The target is a ubiquinone-binding protein from Pseudomonadota.

Target sequence: MREVKRSALVAQTPGRMYALVNDVESYPSFVPWCHYARVESRSAEEIVATLGVRRGPLQAEFTTRNELEPPRRVRMHLLRGPFRTLEGEWLITPIGDVGTRVELTMRFEFASSLAAMMFEPLFEQTVASLVDAFVTRARELHV

Starting minibinder: SRKEEIEEVLEEMEEFMMEVKEEYGIKRSVVEEGLRELTEILYAGNFELNEEFRNHVRKALKEFLLSN

Modelled complex:
């Protein structure tokens, strides 16, 4: 079981960041590796979403079930992809009166040695770039 | 069909692995394991099976074969 964790501080309210994280259909407009996004279903408890990913030589779709725990947590479960397991968590924490910490944790296990050789370097970079994209987007929306 | 596209890639990669096997003296069992693992990957994901992807697979397969 491997873990990748990335966090950042942003000058946005926790509510705005929670909303941005859950606005999956907007991801292609600001997440560099996200080619397209579609919501398969949406309720108060969950979003099932498919992301089209383009990263180096790889173009693939990943489908997640995003379990909503408002106002500050989203838990993600992979429904389809080249992993034995993949679980994620967005955690959004107020910092004082004016800031927010946005944390993404991904825990995963590749299905095989070949899968690890094909995907691990690209996956870790992809996770890091996602949080960076949210930081950039948060700054754009503030202005 | 999707199955036909996947089988075409598997055949192509098997041929590639046999070439590497002959060049570097790799055991047949390692080639068989690489093919099994690639099969699982291709059926588990929804990849575009273009030339860039196939080149990435070749690099990973060569690393896999030479590490055993």
């Amino acid at each position: 079981m491997r873990e990748v964790k990335r966090s950042a501080l942003v000058a946005q309210t926790p509510g705005r960041m929670y909303a941005l994280v859950n606005d999956v259909e907007s991801y292609p407009s600001f997440v560099p590796w996200c080619h397209y996004a579609r919501v398969e279903s949406r309720s108060a408890e969950e979003i099932v979403a498919t992301l089209g990913v383009r990263r180096g030589p790889l173009q693939a779709e990943f489908t997640t079930r995003n379990e909503l725990e408002p106002p500050r947590r989203v838990r993600m479960h992979l429904l389809r992809g080249p992993f034995r397991t993949l679980e994620g968590e967005w955690l959004i924490t107020p910092i004082g009166d004016v800031g927010t910490r946005v944390e993404l944790t991904m825990r995963f296990e590749f299905a095989s040695s070949l899968a690890a050789m094909m995907f691990e370097p690209l996956f870790e970079q992809t996770v890091a770039s996602l949080v960076d994209a949210f930081v950039t987007r948060a700054r754009e929306l503030h202005v | 069909s999707r199955k036909e596209e996947i089988e075409e890639v598997l055949e192509e990669m098997e041929e590639f692995m046999m070439e590497v096997k002959e060049e570097y003296g790799i055991k047949r069992s390692v080639v068989e394991e690489g093919l099994r693992e690639l099969t699982e990957i291709l059926y588990a994901g929804n990849f575009e099976l273009n030339e860039e992807f196939r080149n990435h697979v070749r690099k990973a397969l060569k690393e896999f074969l030479l590490s055993n």

All structures here are computed models, so every effect on binding is a prediction rather than a measurement.

Step 1. What does R28Q+E37Q+F47I+E48K do to the starting binder? Its R28 has no steady target contact. E37 lies against target S112 and L114, hydrogen-bonding to the L114 backbone. In a binder loop, F47 touches target A60, P82 and F119, and E48 touches Q59.

Result: Computed binding goes up, and this becomes the incumbent, the best design so far. Q37 adds hydrogen bonds to target S112 and S113, plausibly because an amide can donate as well as accept. Binder K48 and N46 pair backbone to backbone with target strand residues Q59 and E61, while I47 retains only F119. No single mutation can take the credit.

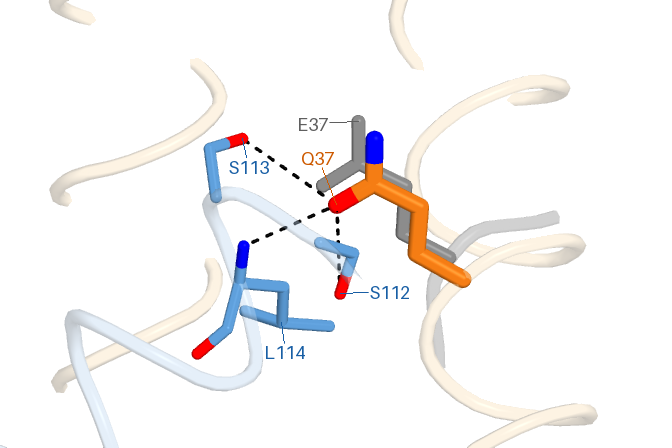
E37Q beside target S112, S113 and L114, with the old side chain gray, the new one orange and target residues blue. Dashes in these pictures mark polar contacts in a single prediction; the text follows the consensus of the predictions, so the two can differ.

Step 2. How does Y43Q+F53L+V57F+E63F fare? Binder Y43 has no steady contact. On helix 3, F53 rests on target L58 and M118, V57 on M118, and E63 on M117.

Result: The set is predicted to be severely damaging. F57 and F63 keep their methionine partners, but L53 only grazes target P57 and L58, and binder L38 and H56 lose L114 and P57, respectively. Redistributing bulk may unseat the helix.

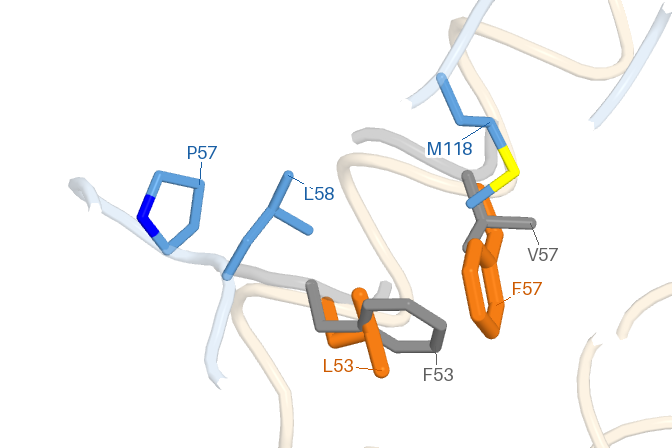
F53L and V57F with target P57, L58 and M118.

Step 3. What about H56F alone? This helix 3 histidine touches target P57 and M118 and hydrogen-bonds to the M118 backbone.

Result: It is predicted to be tolerated, and the incumbent stays. F56 adds target L58 but cannot make the hydrogen bond, and binder V57 loses M118. Gains and losses may cancel.

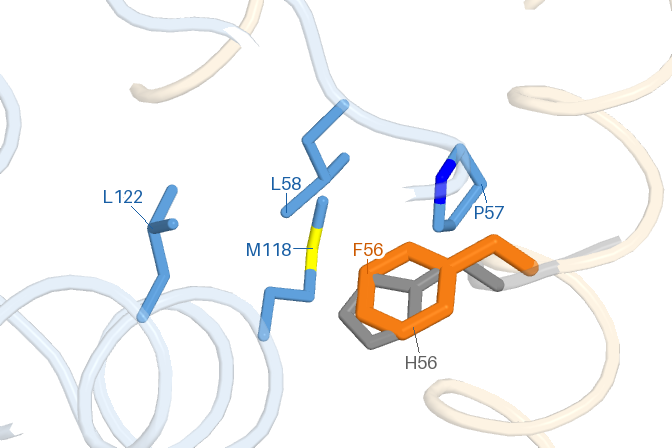
H56F among target P57, L58, M118 and L122.

Step 4. Where does E40T+A44L+L61F+E63V lead? On helix 2, binder E40 skims target A111 and S112, and A44 skims R80 and G81. Binder L61 sits against target L114, and E63 against M117.

Result: These mutations are expected to hurt. F61 and V63 keep the same partners, T40 skims A111, and L44 nears more target residues without settling firmly on any. The contacts leave the decline unexplained.

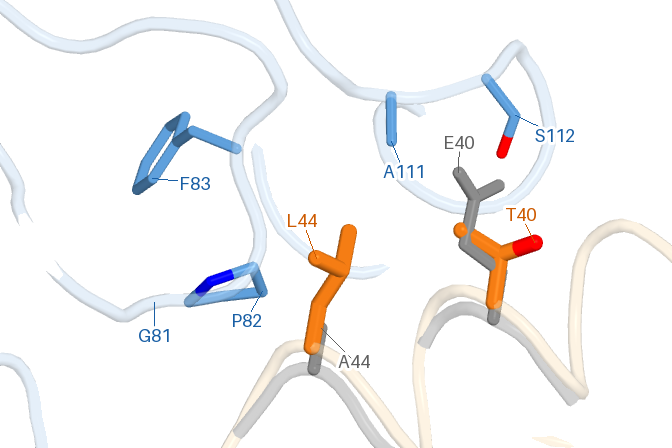
A44L and E40T near target G81, P82, F83, A111 and S112.

Step 5. What follows from L38K+A60S+L61I+S67A? Binder L38 and L61 both meet target L114. Binder A60 brushes L114, M117 and M118, and S67 brushes M117.

Result: Computed binding goes down sharply, and the model cannot place the binder reliably. A charged lysine facing nonpolar L114 is a plausible cause, though it is not tested alone.

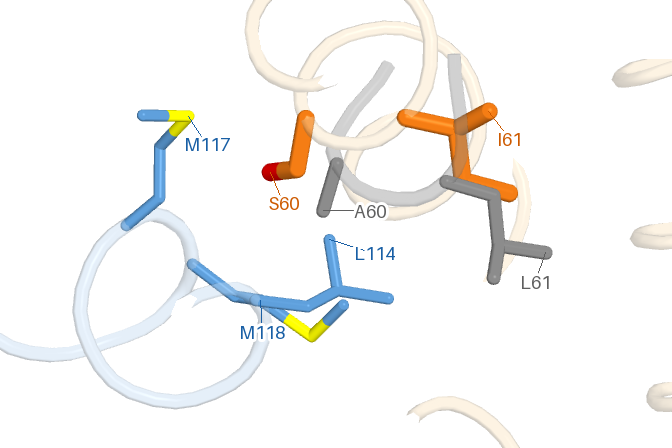
A60S and L61I with target L114, M117 and M118.

Step 6. What happens with F53K, replacing the binder ring that rests on target L58 and M118?

Result: It is expected to hurt badly. The binder docks differently, with K53 forming a salt bridge to target D97. The charge probably suits the original nonpolar patch poorly, and the new ion pair does not compensate.

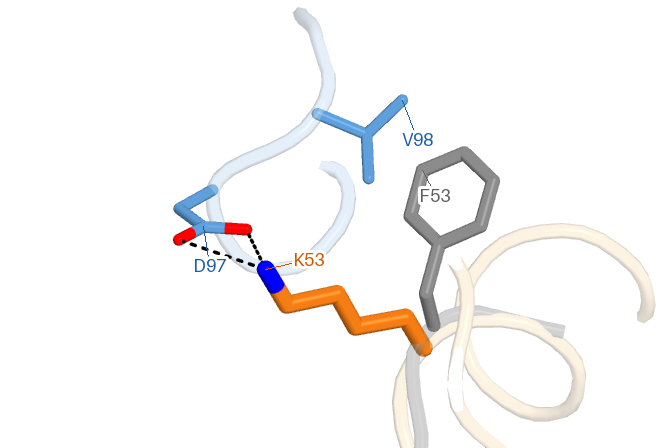
F53K with target D97 and V98, the earlier binder overlaid on the variant's pose.

Step 7. Does E40Q matter, given that binder E40 lightly touches target A111 and S112?

Result: Computed binding is essentially unchanged, so the incumbent remains. Q40 has no steady contact, suggesting that this peripheral charge contributes little.

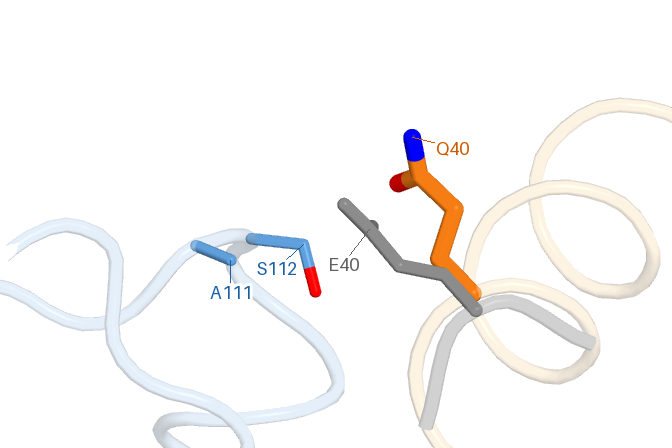
E40Q near target A111 and S112.

Step 8. And F53G, which removes the binder side chain lying on target L58 and M118?

Result: This is predicted to be advantageous and becomes the incumbent. G53 barely reaches target P57 and L58, but binder H56 now packs against L58 instead of M118, and G45 takes over from N46 in backbone bonding to target E61. Q37 loses its bond to S113. Removing the ring may let the binder settle differently along the strand, although these exchanges do not clearly explain the gain.

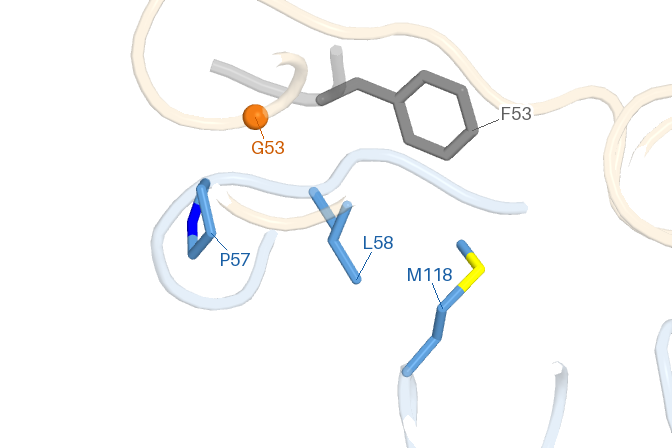
F53G with target P57, L58 and M118.

Step 9. What does K48P do in the loop? Binder K48 lies against target Q59, and their backbones share a hydrogen bond.

Result: Computed binding goes down steeply. P48 still touches Q59, but the bond is gone. Proline lacks a backbone NH and restricts the loop's shape, either of which could disrupt the pairing.

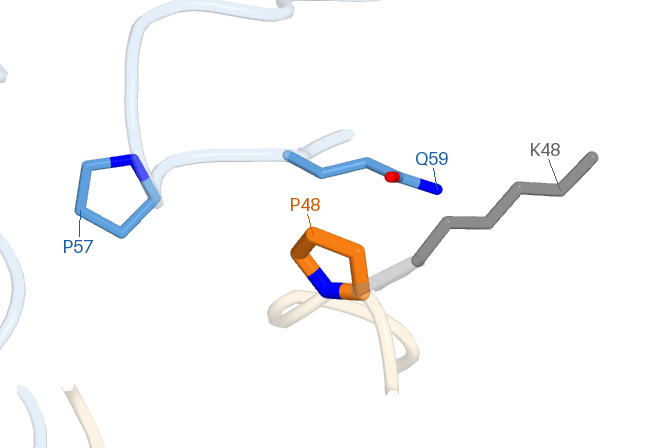
K48P beside target P57 and Q59.

Step 10. How does H56F+E63R compare? Binder H56 now touches target P57 and L58 and bonds to the M118 backbone, while E63 touches M117.

Result: The pair is expected to help and is carried forward as the incumbent. F56 spans target P57, L58 and M118, and R63 keeps M117, which binder A60 loses. An aromatic ring suits that nonpolar patch, but H56F alone was neutral while F53 was present. The gain could reflect R63, the room left by G53, or both.

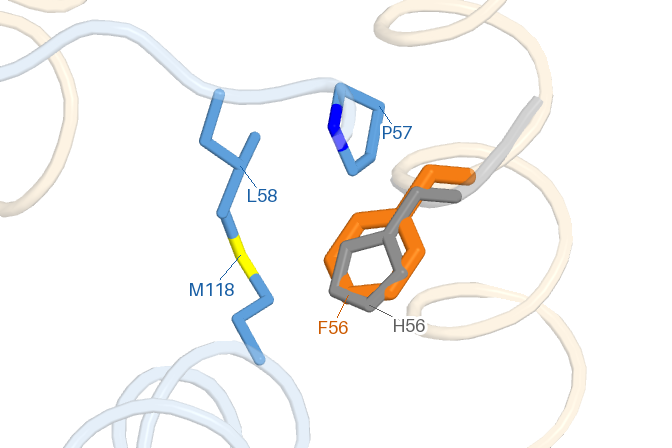
H56F with target P57, L58 and M118.

Step 11. What comes of L61K+F64W, when both original binder residues pack against target L114?

Result: The pair is predicted to be highly damaging, leaving no dependable binding pose. Charge at 61 or extra bulk at 64 could spoil the fit around L114.

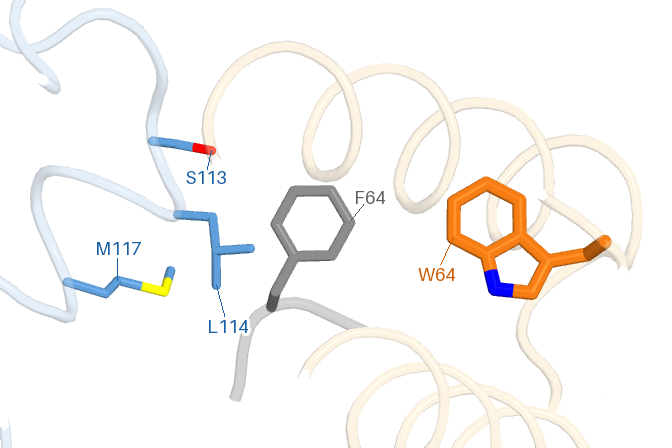
F64W with target S113, L114 and M117, the variant overlaid on the earlier design's pose.

Step 12. What is the effect of I41V+V57I? Binder I41, on helix 2, contacts target L114, A115, M118 and F119, while V57 grazes M118.

Result: Computed binding goes down. I57 meets M118 more fully, but V41 no longer reaches L114. Shortening this central side chain may cost more than lengthening the other returns.

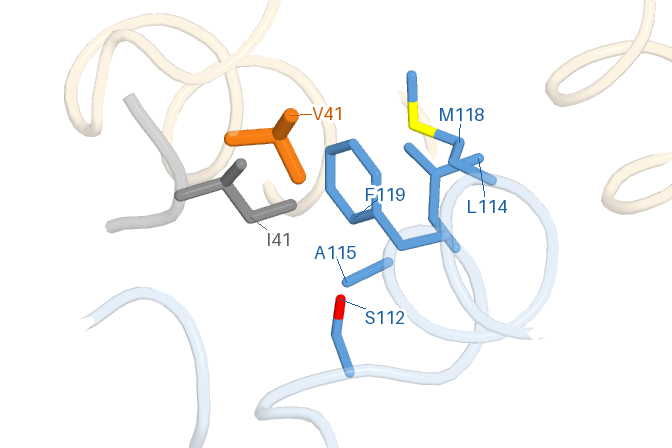
I41V among target S112, L114, A115, M118 and F119.

Step 13. What about L49M, at a binder loop residue that skims target P57 and L58?

Result: The swap is predicted to be tolerated, without displacing the incumbent. M49 makes firmer contact with L58, apparently too little to matter.

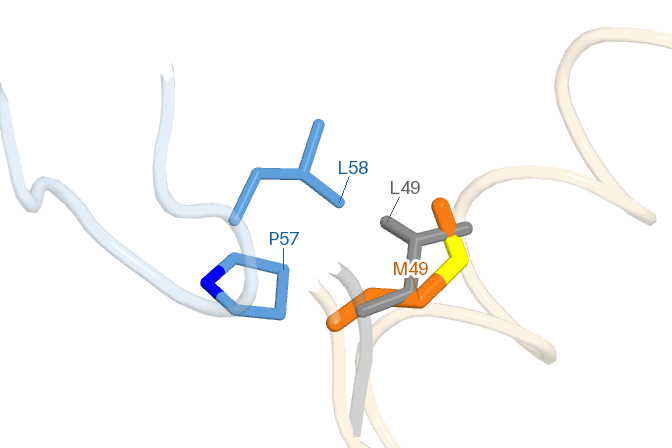
L49M beside target P57 and L58.

Step 14. How does L38I fare, reshaping a binder side chain that meets target L114?

Result: Computed binding holds about level, and L38 is retained. I38 keeps L114 and adds M118, suggesting that either nonpolar shape fits.

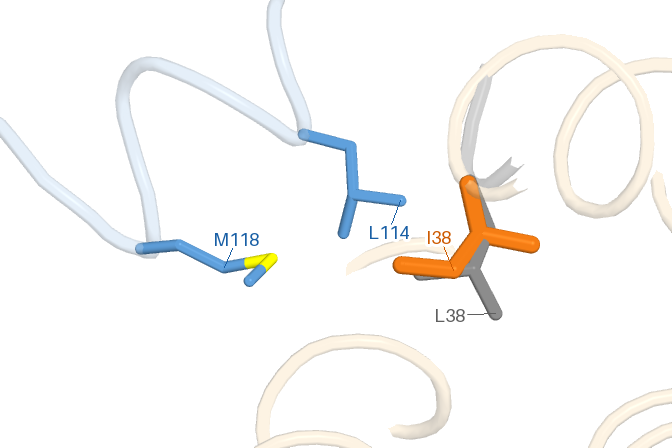
L38I with target L114 and M118.

Step 15. What does Q37Y+I47A+L49A+R63Q bring? Binder Q37 hydrogen-bonds to target S112 and the L114 backbone. I47 touches target A60 and F119, L49 skims P57 and L58, and R63 touches M117.

Result: The combination is expected to hurt greatly, and the binder's placement becomes uncertain. Tyrosine may be unable to reproduce the amide's bonds, and the alanines remove nonpolar surface from the loop, but these effects cannot be separated.

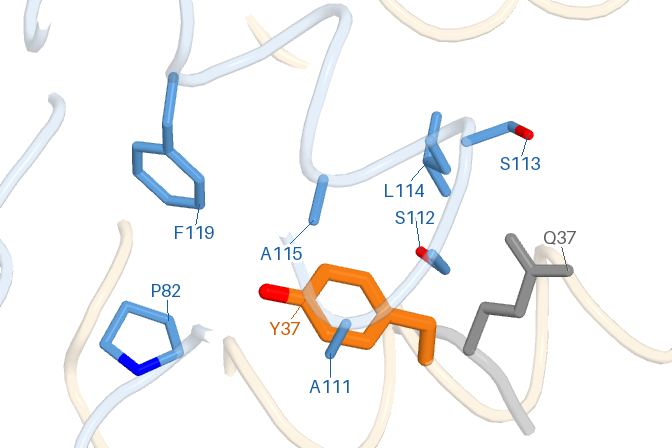
Q37Y with target P82, A111, S112, S113, L114, A115 and F119.

Step 16. Where does I41V+A44T+L49I+F56R land? Binder I41 contacts target L114, A115, M118 and F119, and F56 covers P57, L58 and M118. A44 brushes target E61 and R80 through P82, and L49 brushes P57 and L58.

Result: It is predicted to be damaging. V41 gains target P82 but again misses L114, R56 keeps only L58, and I49 presses on L58 too. Binder Q37 loses its bond to S112, and F64 loses L114. Thinner coverage of the target helix probably outweighs new contacts elsewhere.

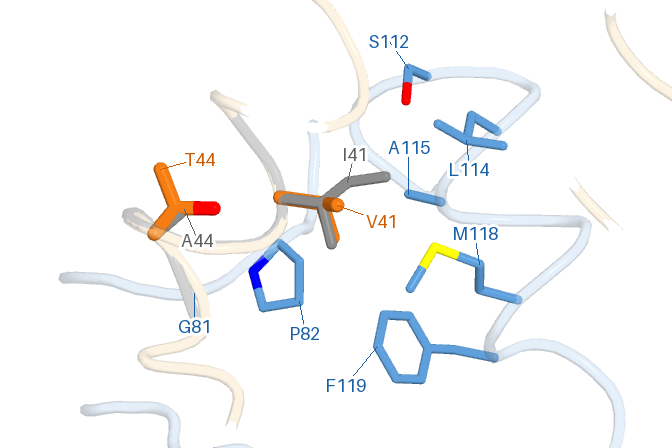
I41V and A44T with target G81, P82, S112, L114, A115, M118 and F119.

Step 17. What happens with I41P, at the binder residue spanning target L114, A115, M118 and F119?

Result: Computed binding goes down. P41 retains only M118 and F119, the pose shifts, and the binder's backbone bonding near G45 moves from target E61 to Q59. Proline may distort helix 2 and, like valine, falls short of L114.

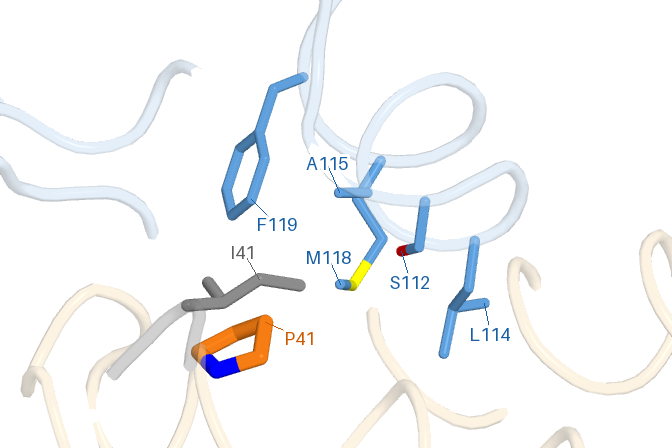
I41P among target S112, L114, A115, M118 and F119.

Step 18. What does G34D+G45I+G53V+R63W do? Binder G34 grazes target L114, G45 pairs with the E61 backbone, G53 grazes P57, and R63 touches M117.

Result: The set is predicted to be very damaging, with no trustworthy pose. Side chains replacing the glycines may crowd the interface, and isoleucine may disfavor the backbone shape at 45, though no mutation is isolated.

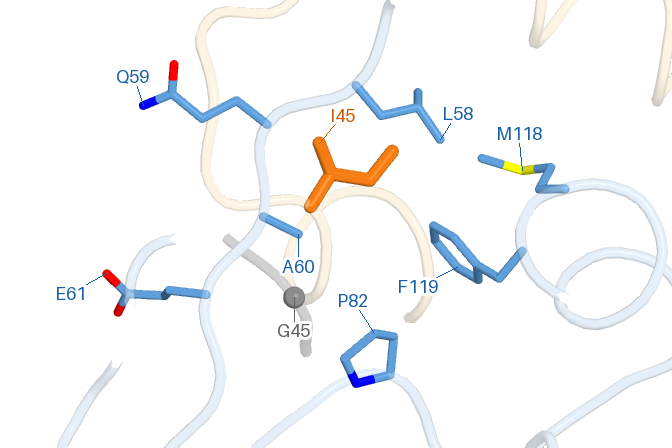
G45I with target L58, Q59, A60, E61, P82, M118 and F119, the variant overlaid on the earlier design's pose.

The best design is the incumbent from step 10, carrying R28Q+E37Q+F47I+E48K+F53G+H56F+E63R. Its predicted binding is far better than the starting binder's, and its interface is modeled with confidence.

Final sequence: SRKEEIEEVLEEMEEFMMEVKEEYGIKQSVVEEGLRQLTEILYAGNIKLNEEGRNFVRKALKRFLLSN

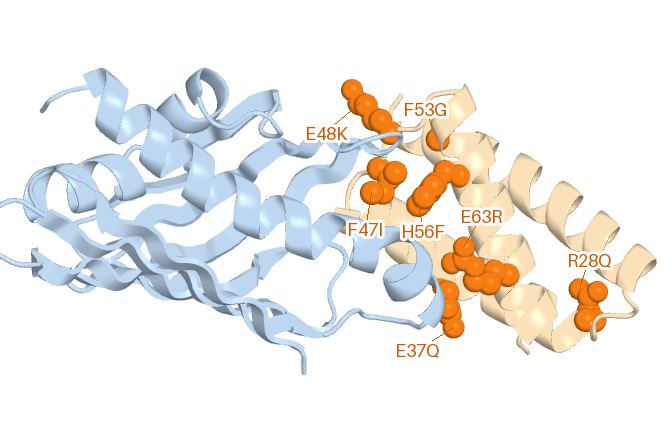
The whole final complex, with the target pale blue, the binder pale orange and side chains that differ from the start as orange spheres.

So what does this target want? The predictions favor nonpolar coverage of its helix from L114 to F119. Binder I41 is central, with leucine or isoleucine at 38 and with L61 and F64 surrounding target L114. Binder I47 reaches target A60 and F119, and F56 bridges P57, L58 and M118, with glycine the preferred residue tried at 53. At the margins, the favored design has an amide at 37 bonding to target S112 and the L114 backbone, and R63 against M117. Along the target's strand, it pairs the backbones of binder G45 and K48 with E61 and Q59.

The predictions argue against proline at binder 41 or 48 and lysine at 53. Less certainly, because the mutations come in groups, they disfavor shortening I41, placing charge at 38, 56 or 61, and adding bulk at the interface glycines. Conservative changes at 40 and 49 are expected to matter little.